# Editing a minibinder against a bacterial GNAT acetyltransferase

A phenylalanine on a helix marks this site on the target, a bacterial GNAT family acetyltransferase. Nearby lie a proline-rich loop and several charged side chains.

Target sequence: MVKSQIRLRYGRGEEYERMRRGPEWSVARCTEERLRSVSVKSSQFMAEIVELDEAVVFAAAHLWAECGLTVPYNDPEADFLRALRGPSSTILGIRAEPVPGDAPSGLIGTVMVGHEGHRGWIYYLAVRPEHQGRGLGSALVRAAEEWLDERGVPKAMLMVRATNEGVQDFYRALGYETSTVTVMQRWL

Starting binder: MPTNWDDYTPEEKEELRKYYKEWKEYYDKLEKNLDKFENKEKVLKAMEEAKKIIEFYEELFKQE

Backbone model:
Amino acid sequence: MVKSQIRLRYGRGEEYERMRRGPEWSVARCTEERLRSVSVKSSQFMAEIVELDEAVVFAAAHLWAECGLTVPYNDPEADFLRALRGPSSTILGIRAEPVPGDAPSGLIGTVMVGHEGHRGWIYYLAVRPEHQGRGLGSALVRAAEEWLDERGVPKAMLMVRATNEGVQDFYRALGYETSTVTVMQRWL
Amino acid sequence: MPTNWDDYTPEEKEELRKYYKEWKEYYDKLEKNLDKFENKEKVLKAMEEAKKIIEFYEELFKQE
């Protein structure tokens, strides 16, 4: 699939409000160095999506909290480091040059992706509110899909709250569909 | 970015203070947790970059 185009859609406040309308998820920003040419193709915006490093851990946790992705009983810093260090997972992100007036480490967006030998899973898709609405979430999802495809994992999975129609619509536009199975859980 | 504090609106000043706090917390957390990192070289480099940005903010706020 070619990402036909990732267009910058701007405006921090306006797009932030539209994209943040979903309860816990936010979406957005883009791509690639030659990270394989995942290809984004936006004539207005060519951001590089790269594997993050450990120095980004606290910036990522902060971003996730700002995007409503953290809960008190999870440890996002431990999640970040474990995913980054794991042999079957990583965290991809979009970074700008670190400058005053912008977020620490230049972190604009993240996606966590991994697999357990059978299916790929996407977590922690996030973009800073002031950078939302520019197609970056789509680009991050496509980069995660490419990461999985390179590793022979043919299906990507994710979970969205049933009440969050906006996030569901976002993923449907990318070709995702609701599974027919129920996810079951247990604390260990 | 302007280097004169009085060139910022009150809303901009508040946003700058928010970012300064974020940069300080980021630096402090990296420093306090340095022993947790497997690639300390990248972390020390990130700390050095953050310190320069923090110093920019501190020079700016001295004008207040």

The 64-residue binder's first helix lies against that phenylalanine, target Phe58, and both its helices touch the target loop from Pro98 to Pro104. All structures and binding outcomes here are computational estimates, and none has been measured. Each mutant edits the best binder so far, called the parent sequence.

## Mutant 1

Q: Are Glu14Ala and Lys42Ala likely to strengthen binding?

A: Yes, likely, and both enter the parent sequence. Position 14 has no steady target contact either way. On helix 2, Ala42 rests against target Asp53 as lysine did, while binder Val43 gains contact with target Glu54. The smaller side chain may allow a closer fit, although binder Lys29 loses its salt bridge to target Glu77 and neither edit is tested alone.

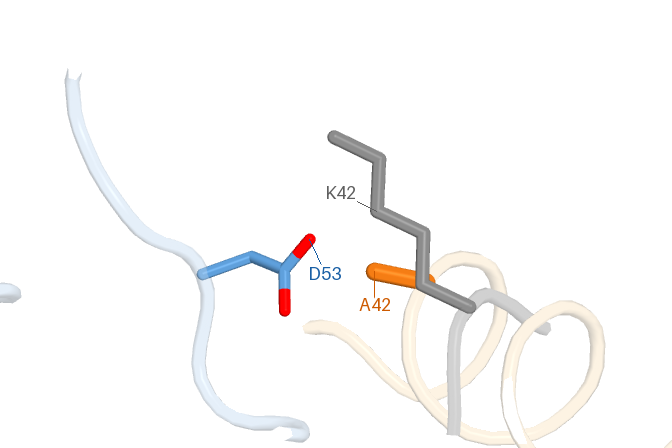
Lys42Ala beside target Asp53, with the old side chain gray, the new one orange and target residues blue. These views use one predicted model apiece and draw its polar contacts as dashes; the description keeps to bonds found in a majority of the models.

## Mutant 2

Q: Does a mutant with Tyr26Trp, Asn33Met and Phe37Leu lose or gain predicted affinity?

A: It is predicted to lose a great deal and is dropped. In the binder's connecting loop, Leu37 gives up phenylalanine's contacts with target Val57 and Phe58, keeping Glu54 and reaching Leu81. Trp26 trades target Ser105 for Ala59, while Met33 still touches Phe58. Lost aromatic packing at position 37 may contribute.

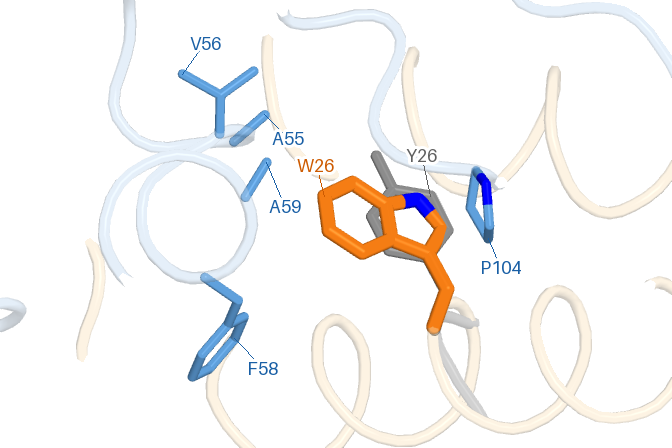
Tyr26Trp near target Phe58, Ala59 and Pro104, with the old binder overlaid on the new pose.

## Mutant 3

Q: Is the binder expected to be worse after Tyr26Glu and Leu30Ala?

A: Yes, far worse, so the parent sequence stays. Ala30 no longer reaches target Ala55, and Glu26 puts a charge against nonpolar target Phe58, Ala59 and Pro104. The binder shifts, plausibly because it covers this hydrophobic patch poorly.

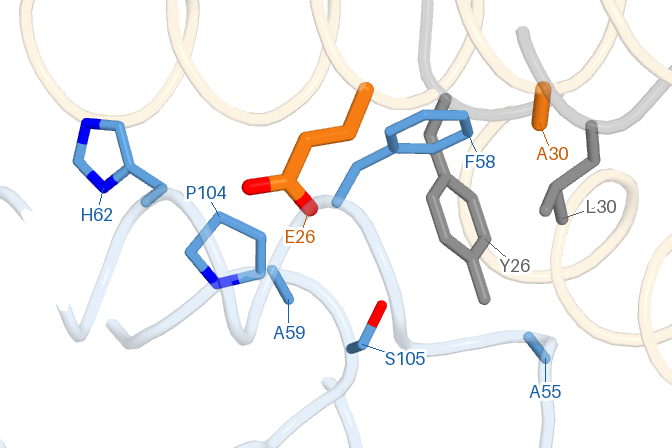
Tyr26Glu and Leu30Ala with target Ala55, Phe58, Ala59 and Pro104.

## Mutant 4

Q: Are Leu30Pro, Asn33Phe and Lys36Leu likely to strengthen binding?

A: No, they probably weaken it greatly and are discarded. In the parent sequence, Leu30 and Asn33 touch target Phe58, and the Lys36 backbone hydrogen-bonds to target Arg85. The mutant cannot be placed reliably, so its contacts are unknown. Proline, lacking a backbone amide hydrogen, may disrupt helix 1.

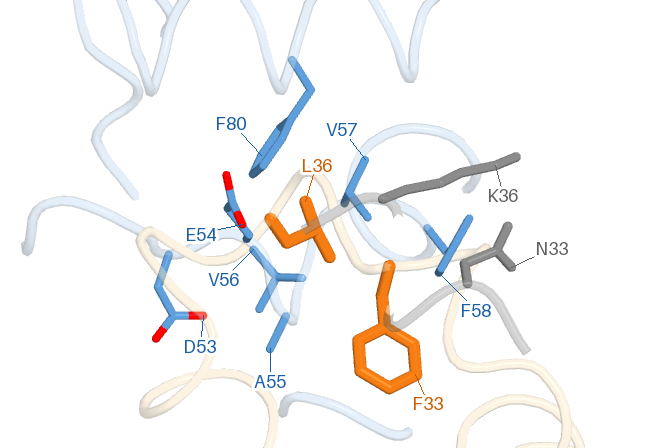
Lys36Leu and Asn33Phe overlaid on the earlier pose, near target Glu54, Ala55 and Phe58.

## Mutant 5

Q: Do Leu30Phe and Glu38Arg bring a loss or a gain in predicted affinity?

A: Neither, and the parent sequence stands. Phe30 covers target Ala55 and Phe58 as leucine did. Arg38 replaces a salt bridge to target Arg85 with a like-charge pairing, but keeps the backbone hydrogen bond to target Glu54. That bridge seems dispensable here, though a restored one between binder Lys29 and target Glu77 may compensate.

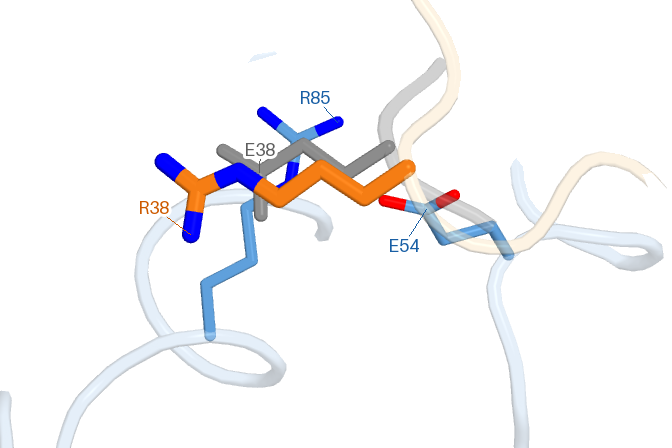
Glu38Arg with target Glu54 and Arg85.

## Mutant 6

Q: Is this a worse binder in the model after Tyr19Lys, Tyr26Met and Ile53Val?

A: No, it is predicted to bind better and becomes the parent sequence. Lys19 only grazes the target loop where tyrosine rested, Met26 keeps target Pro104 but loses Ser105, and Val53 keeps target Val99 and Pro100 but loses Pro98. Meanwhile binder Glu22 and Trp23 pick up target His62 and Ser105, respectively. These mixed changes do not clearly explain the gain.

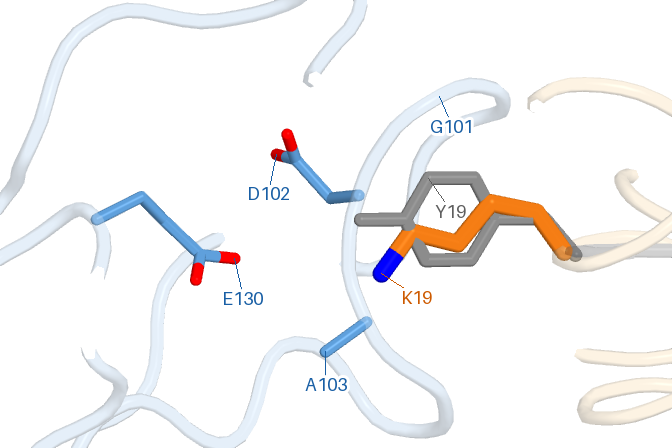
Tyr19Lys near target Gly101, Asp102, Ala103 and Glu130, with the old binder overlaid on the new pose.

## Mutant 7

Q: Are Glu12Trp, Trp23Asn, Leu30Tyr and Asn39Phe likely to tighten binding?

A: No, they probably weaken it sharply, and none is kept. No dependable arrangement emerges. Binder Trp23 had lain against target Pro98, Ala103, Pro104 and Ser105 and hydrogen-bonded to the Asp102 backbone, a role small, polar asparagine is unlikely to fill. Positions 30 and 39 also touched the target, unlike 12, and may share the blame.

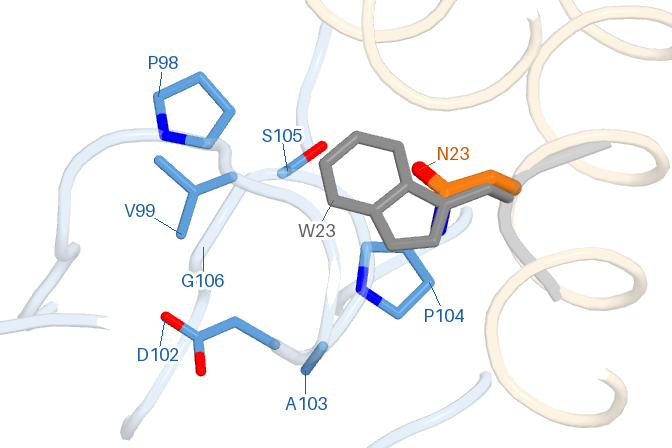
Trp23Asn overlaid on the earlier pose, among target Pro98, Asp102, Ala103 and Pro104.

## Mutant 8

Q: Is modelled affinity lost or gained with Glu38Trp and Tyr57Met?

A: Much is lost in the prediction, so the parent sequence remains. The mutant's placement is uncertain. The edits remove the carboxylate that paired with target Arg85 and the tyrosine that covered target Pro100 and hydrogen-bonded to the Gly101 backbone. Mutant 5 tolerates losing that carboxylate, which casts suspicion on Tyr57Met, though tryptophan's bulk could also matter.

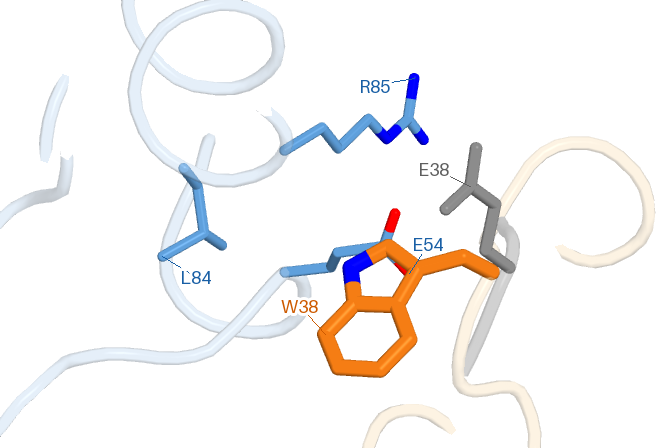
Glu38Trp overlaid on the earlier pose, beside target Glu54, Leu84 and Arg85.

## Mutant 9

Q: Is binding expected to be worse after Glu25Ser, Met26Tyr, Lys32Glu and Leu34Phe?

A: No, it is expected to improve, and all four join the parent sequence. Where methionine touched only target Pro104, Tyr26 also meets Phe58 and Ala59 and hydrogen-bonds to the Ala55 backbone, spanning the target's helix and loop. The other edited positions make no steady contact, so tyrosine is a plausible contributor, though its effect is not isolated.

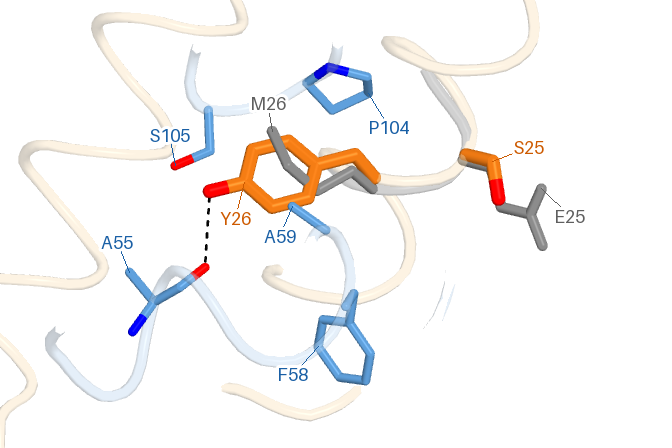
Met26Tyr and Glu25Ser with target Ala55, Phe58, Ala59 and Pro104.

## Mutant 10

Q: Are Lys29Ile and Leu30Met likely to strengthen binding?

A: No, they probably weaken it greatly and are rejected. Ile29 keeps target Phe58 and reaches Tyr10 and Tyr16, but Met30 loses target Phe58 and only brushes Ala55. The new peripheral contacts apparently cannot replace leucine's central packing.

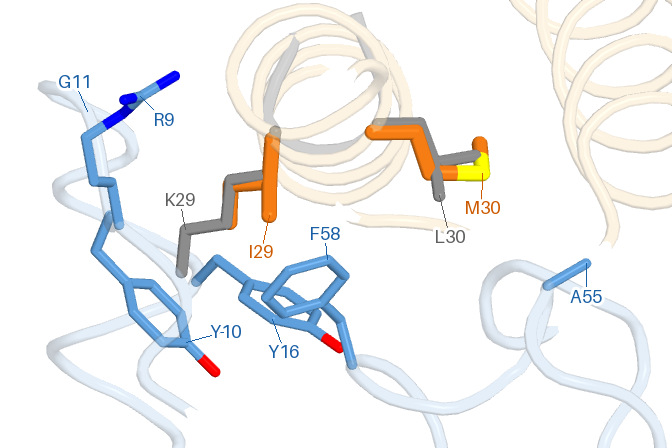
Lys29Ile and Leu30Met near target Tyr10, Tyr16, Ala55 and Phe58, with the old binder overlaid on the new pose.

## Mutant 11

Q: Does predicted affinity fall or rise with Trp23Phe, Lys36Tyr and Glu38Arg?

A: It falls steeply in the model, leaving the parent sequence in place. Phe23 retains the loop packing but lacks tryptophan's ring NH, losing the hydrogen bond to target Asp102. Tyr36 exchanges a backbone hydrogen bond to target Arg85 for contact with Leu81, Arg38 brings a like charge beside that arginine, and the binder shifts. Since Glu38Arg is tolerated in mutant 5, the lost hydrogen bonds are likelier causes.

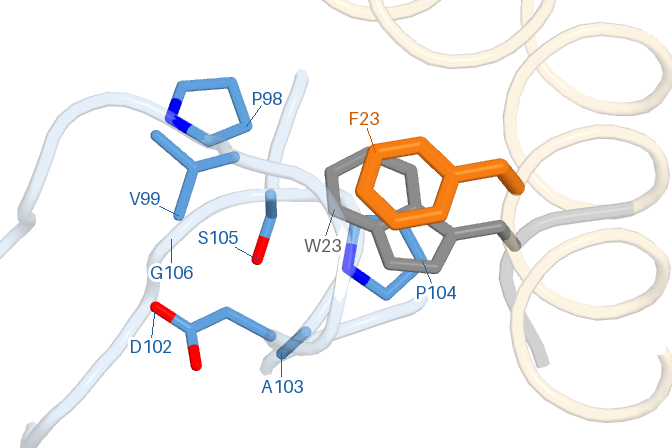
Trp23Phe with target Pro98, Asp102, Ala103 and Pro104.

## Mutant 12

Q: Is the binder predicted to be worse after Met1Ile, Tyr26Arg, Asn33Tyr and Glu38Lys?

A: Yes, far worse, and nothing carries forward. Arg26 loses most of tyrosine's contacts and approaches target Arg128, while Lys38 faces target Arg85, suggesting repulsion at both spots. Ile1 moves along the target loop, and Tyr33 scarcely reaches target Phe58. In the shifted complex, binder Trp23 also loses its hydrogen bond.

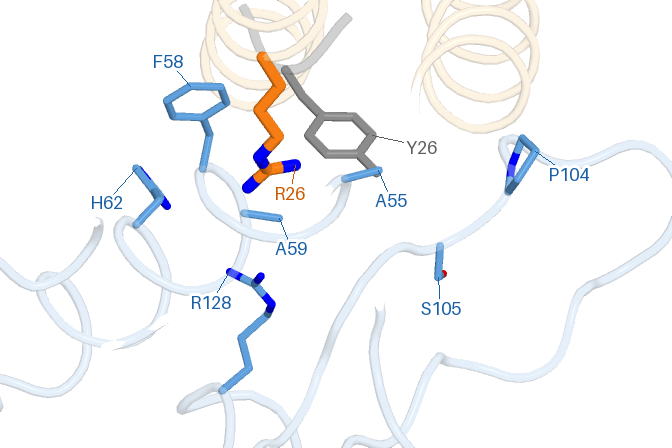
Tyr26Arg with target Phe58, Ala59, Pro104 and Arg128.

## Mutant 13

Q: Are Lys19Tyr, Glu22Asp, Asp28Glu and Val53Ile likely to improve binding?

A: No, they probably weaken it severely and are set aside. The shorter Asp22 keeps target Pro104 but loses His62. Tyr19 touches target Gly101, Ile53 matches valine's contacts, and position 28 stays off the interface. Tyr19 and Ile53 both occur in earlier parent sequences, so lost reach at 22 may matter, although undoing two edits from mutant 6 could too.

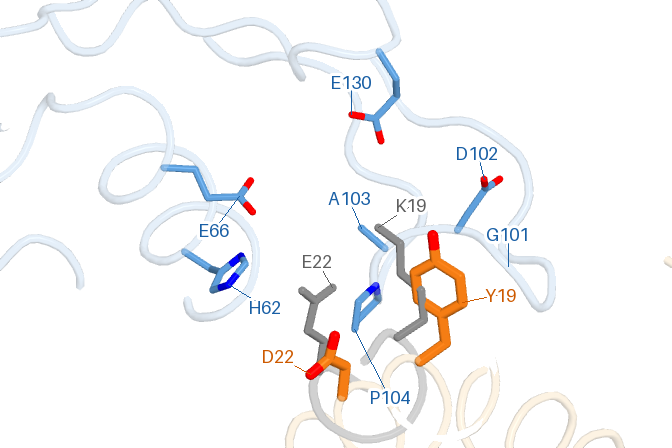
Glu22Asp and Lys19Tyr with target His62, Glu66, Gly101 and Pro104.

## Mutant 14

Q: Does a mutant with Met1Ile and Tyr26Gln lose or gain computed affinity?

A: Neither, so the parent sequence is retained. Ile1 keeps target Pro100 but loses Gly101. Gln26 gives up tyrosine's contacts with the target helix, yet still touches target Pro104 and adds a hydrogen bond to Ser105, which may offset the loss.

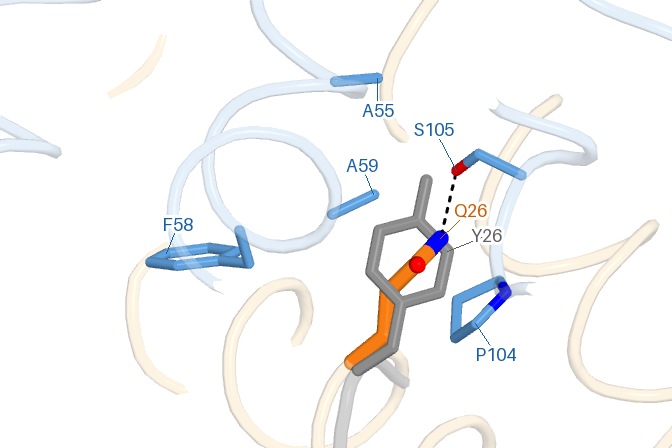
Tyr26Gln with target Ala55, Phe58, Pro104 and Ser105.

## Mutant 15

Q: Is binding expected to be worse after Glu22Arg, Tyr26Trp and Phe37Asp?

A: Yes, much worse, and the edits are dropped. No trustworthy complex is predicted, so the reasons are inferred from the old contacts. Asp37 puts a charge where a ring met target Val57 and Phe58, Arg22 could repel target Arg128, and Trp26 lacks tyrosine's hydroxyl.

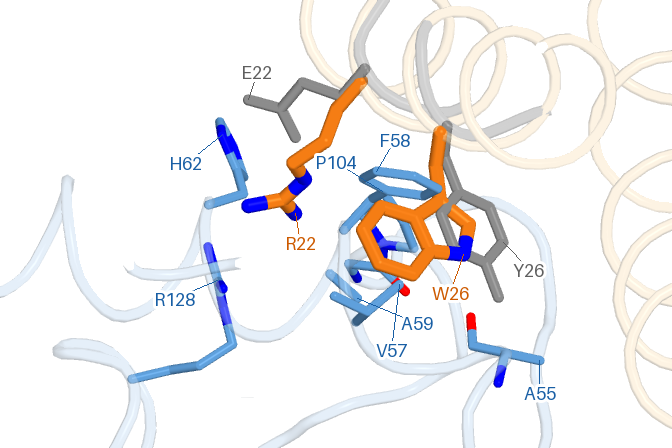
Tyr26Trp and Glu22Arg overlaid on the earlier pose, near target Phe58, His62, Pro104 and Arg128.

## What the target wants

The best design is mutant 9, predicted to bind far better than the start, with a confidently modelled interface. It carries Glu14Ala, Tyr19Lys, Glu25Ser, Lys32Glu, Leu34Phe, Lys42Ala and Ile53Val.

Final binder: MPTNWDDYTPEEKAELRKKYKEWKSYYDKLEENFDKFENKEAVLKAMEEAKKVIEFYEELFKQE

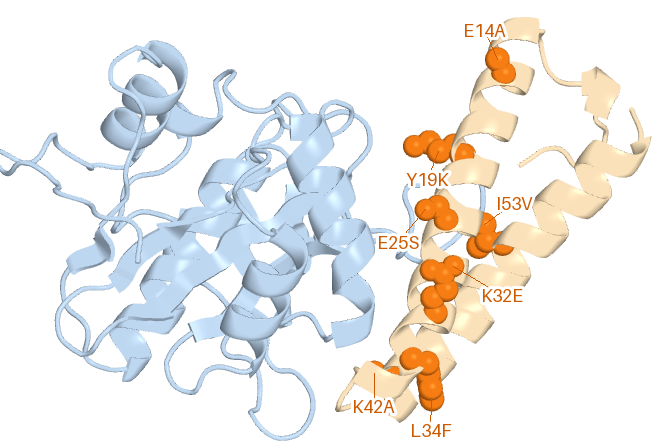
The final complex, with the target pale blue, the binder pale orange and side chains that differ from the start as orange spheres.

Because every mutant combines edits, preferences at single positions are inferences. Around target Ala55 and Phe58, the predictions favor hydrophobic cover from leucine or phenylalanine at binder position 30 and phenylalanine at 37. Along the target's proline-rich loop, they favor binder Trp23 and Tyr57, aromatic residues that both pack and hydrogen-bond to the backbone. Between these patches, they favor tyrosine at binder position 26, with uncharged methionine or glutamine also workable, and glutamate's reach at 22. Alanine at 42 and valine at 53 suffice.

The predictions disfavor combinations that put a charge or tryptophan at binder position 26, put alanine, proline, methionine or tyrosine at 30, shorten Glu22, or replace Trp23, Phe37 or Tyr57.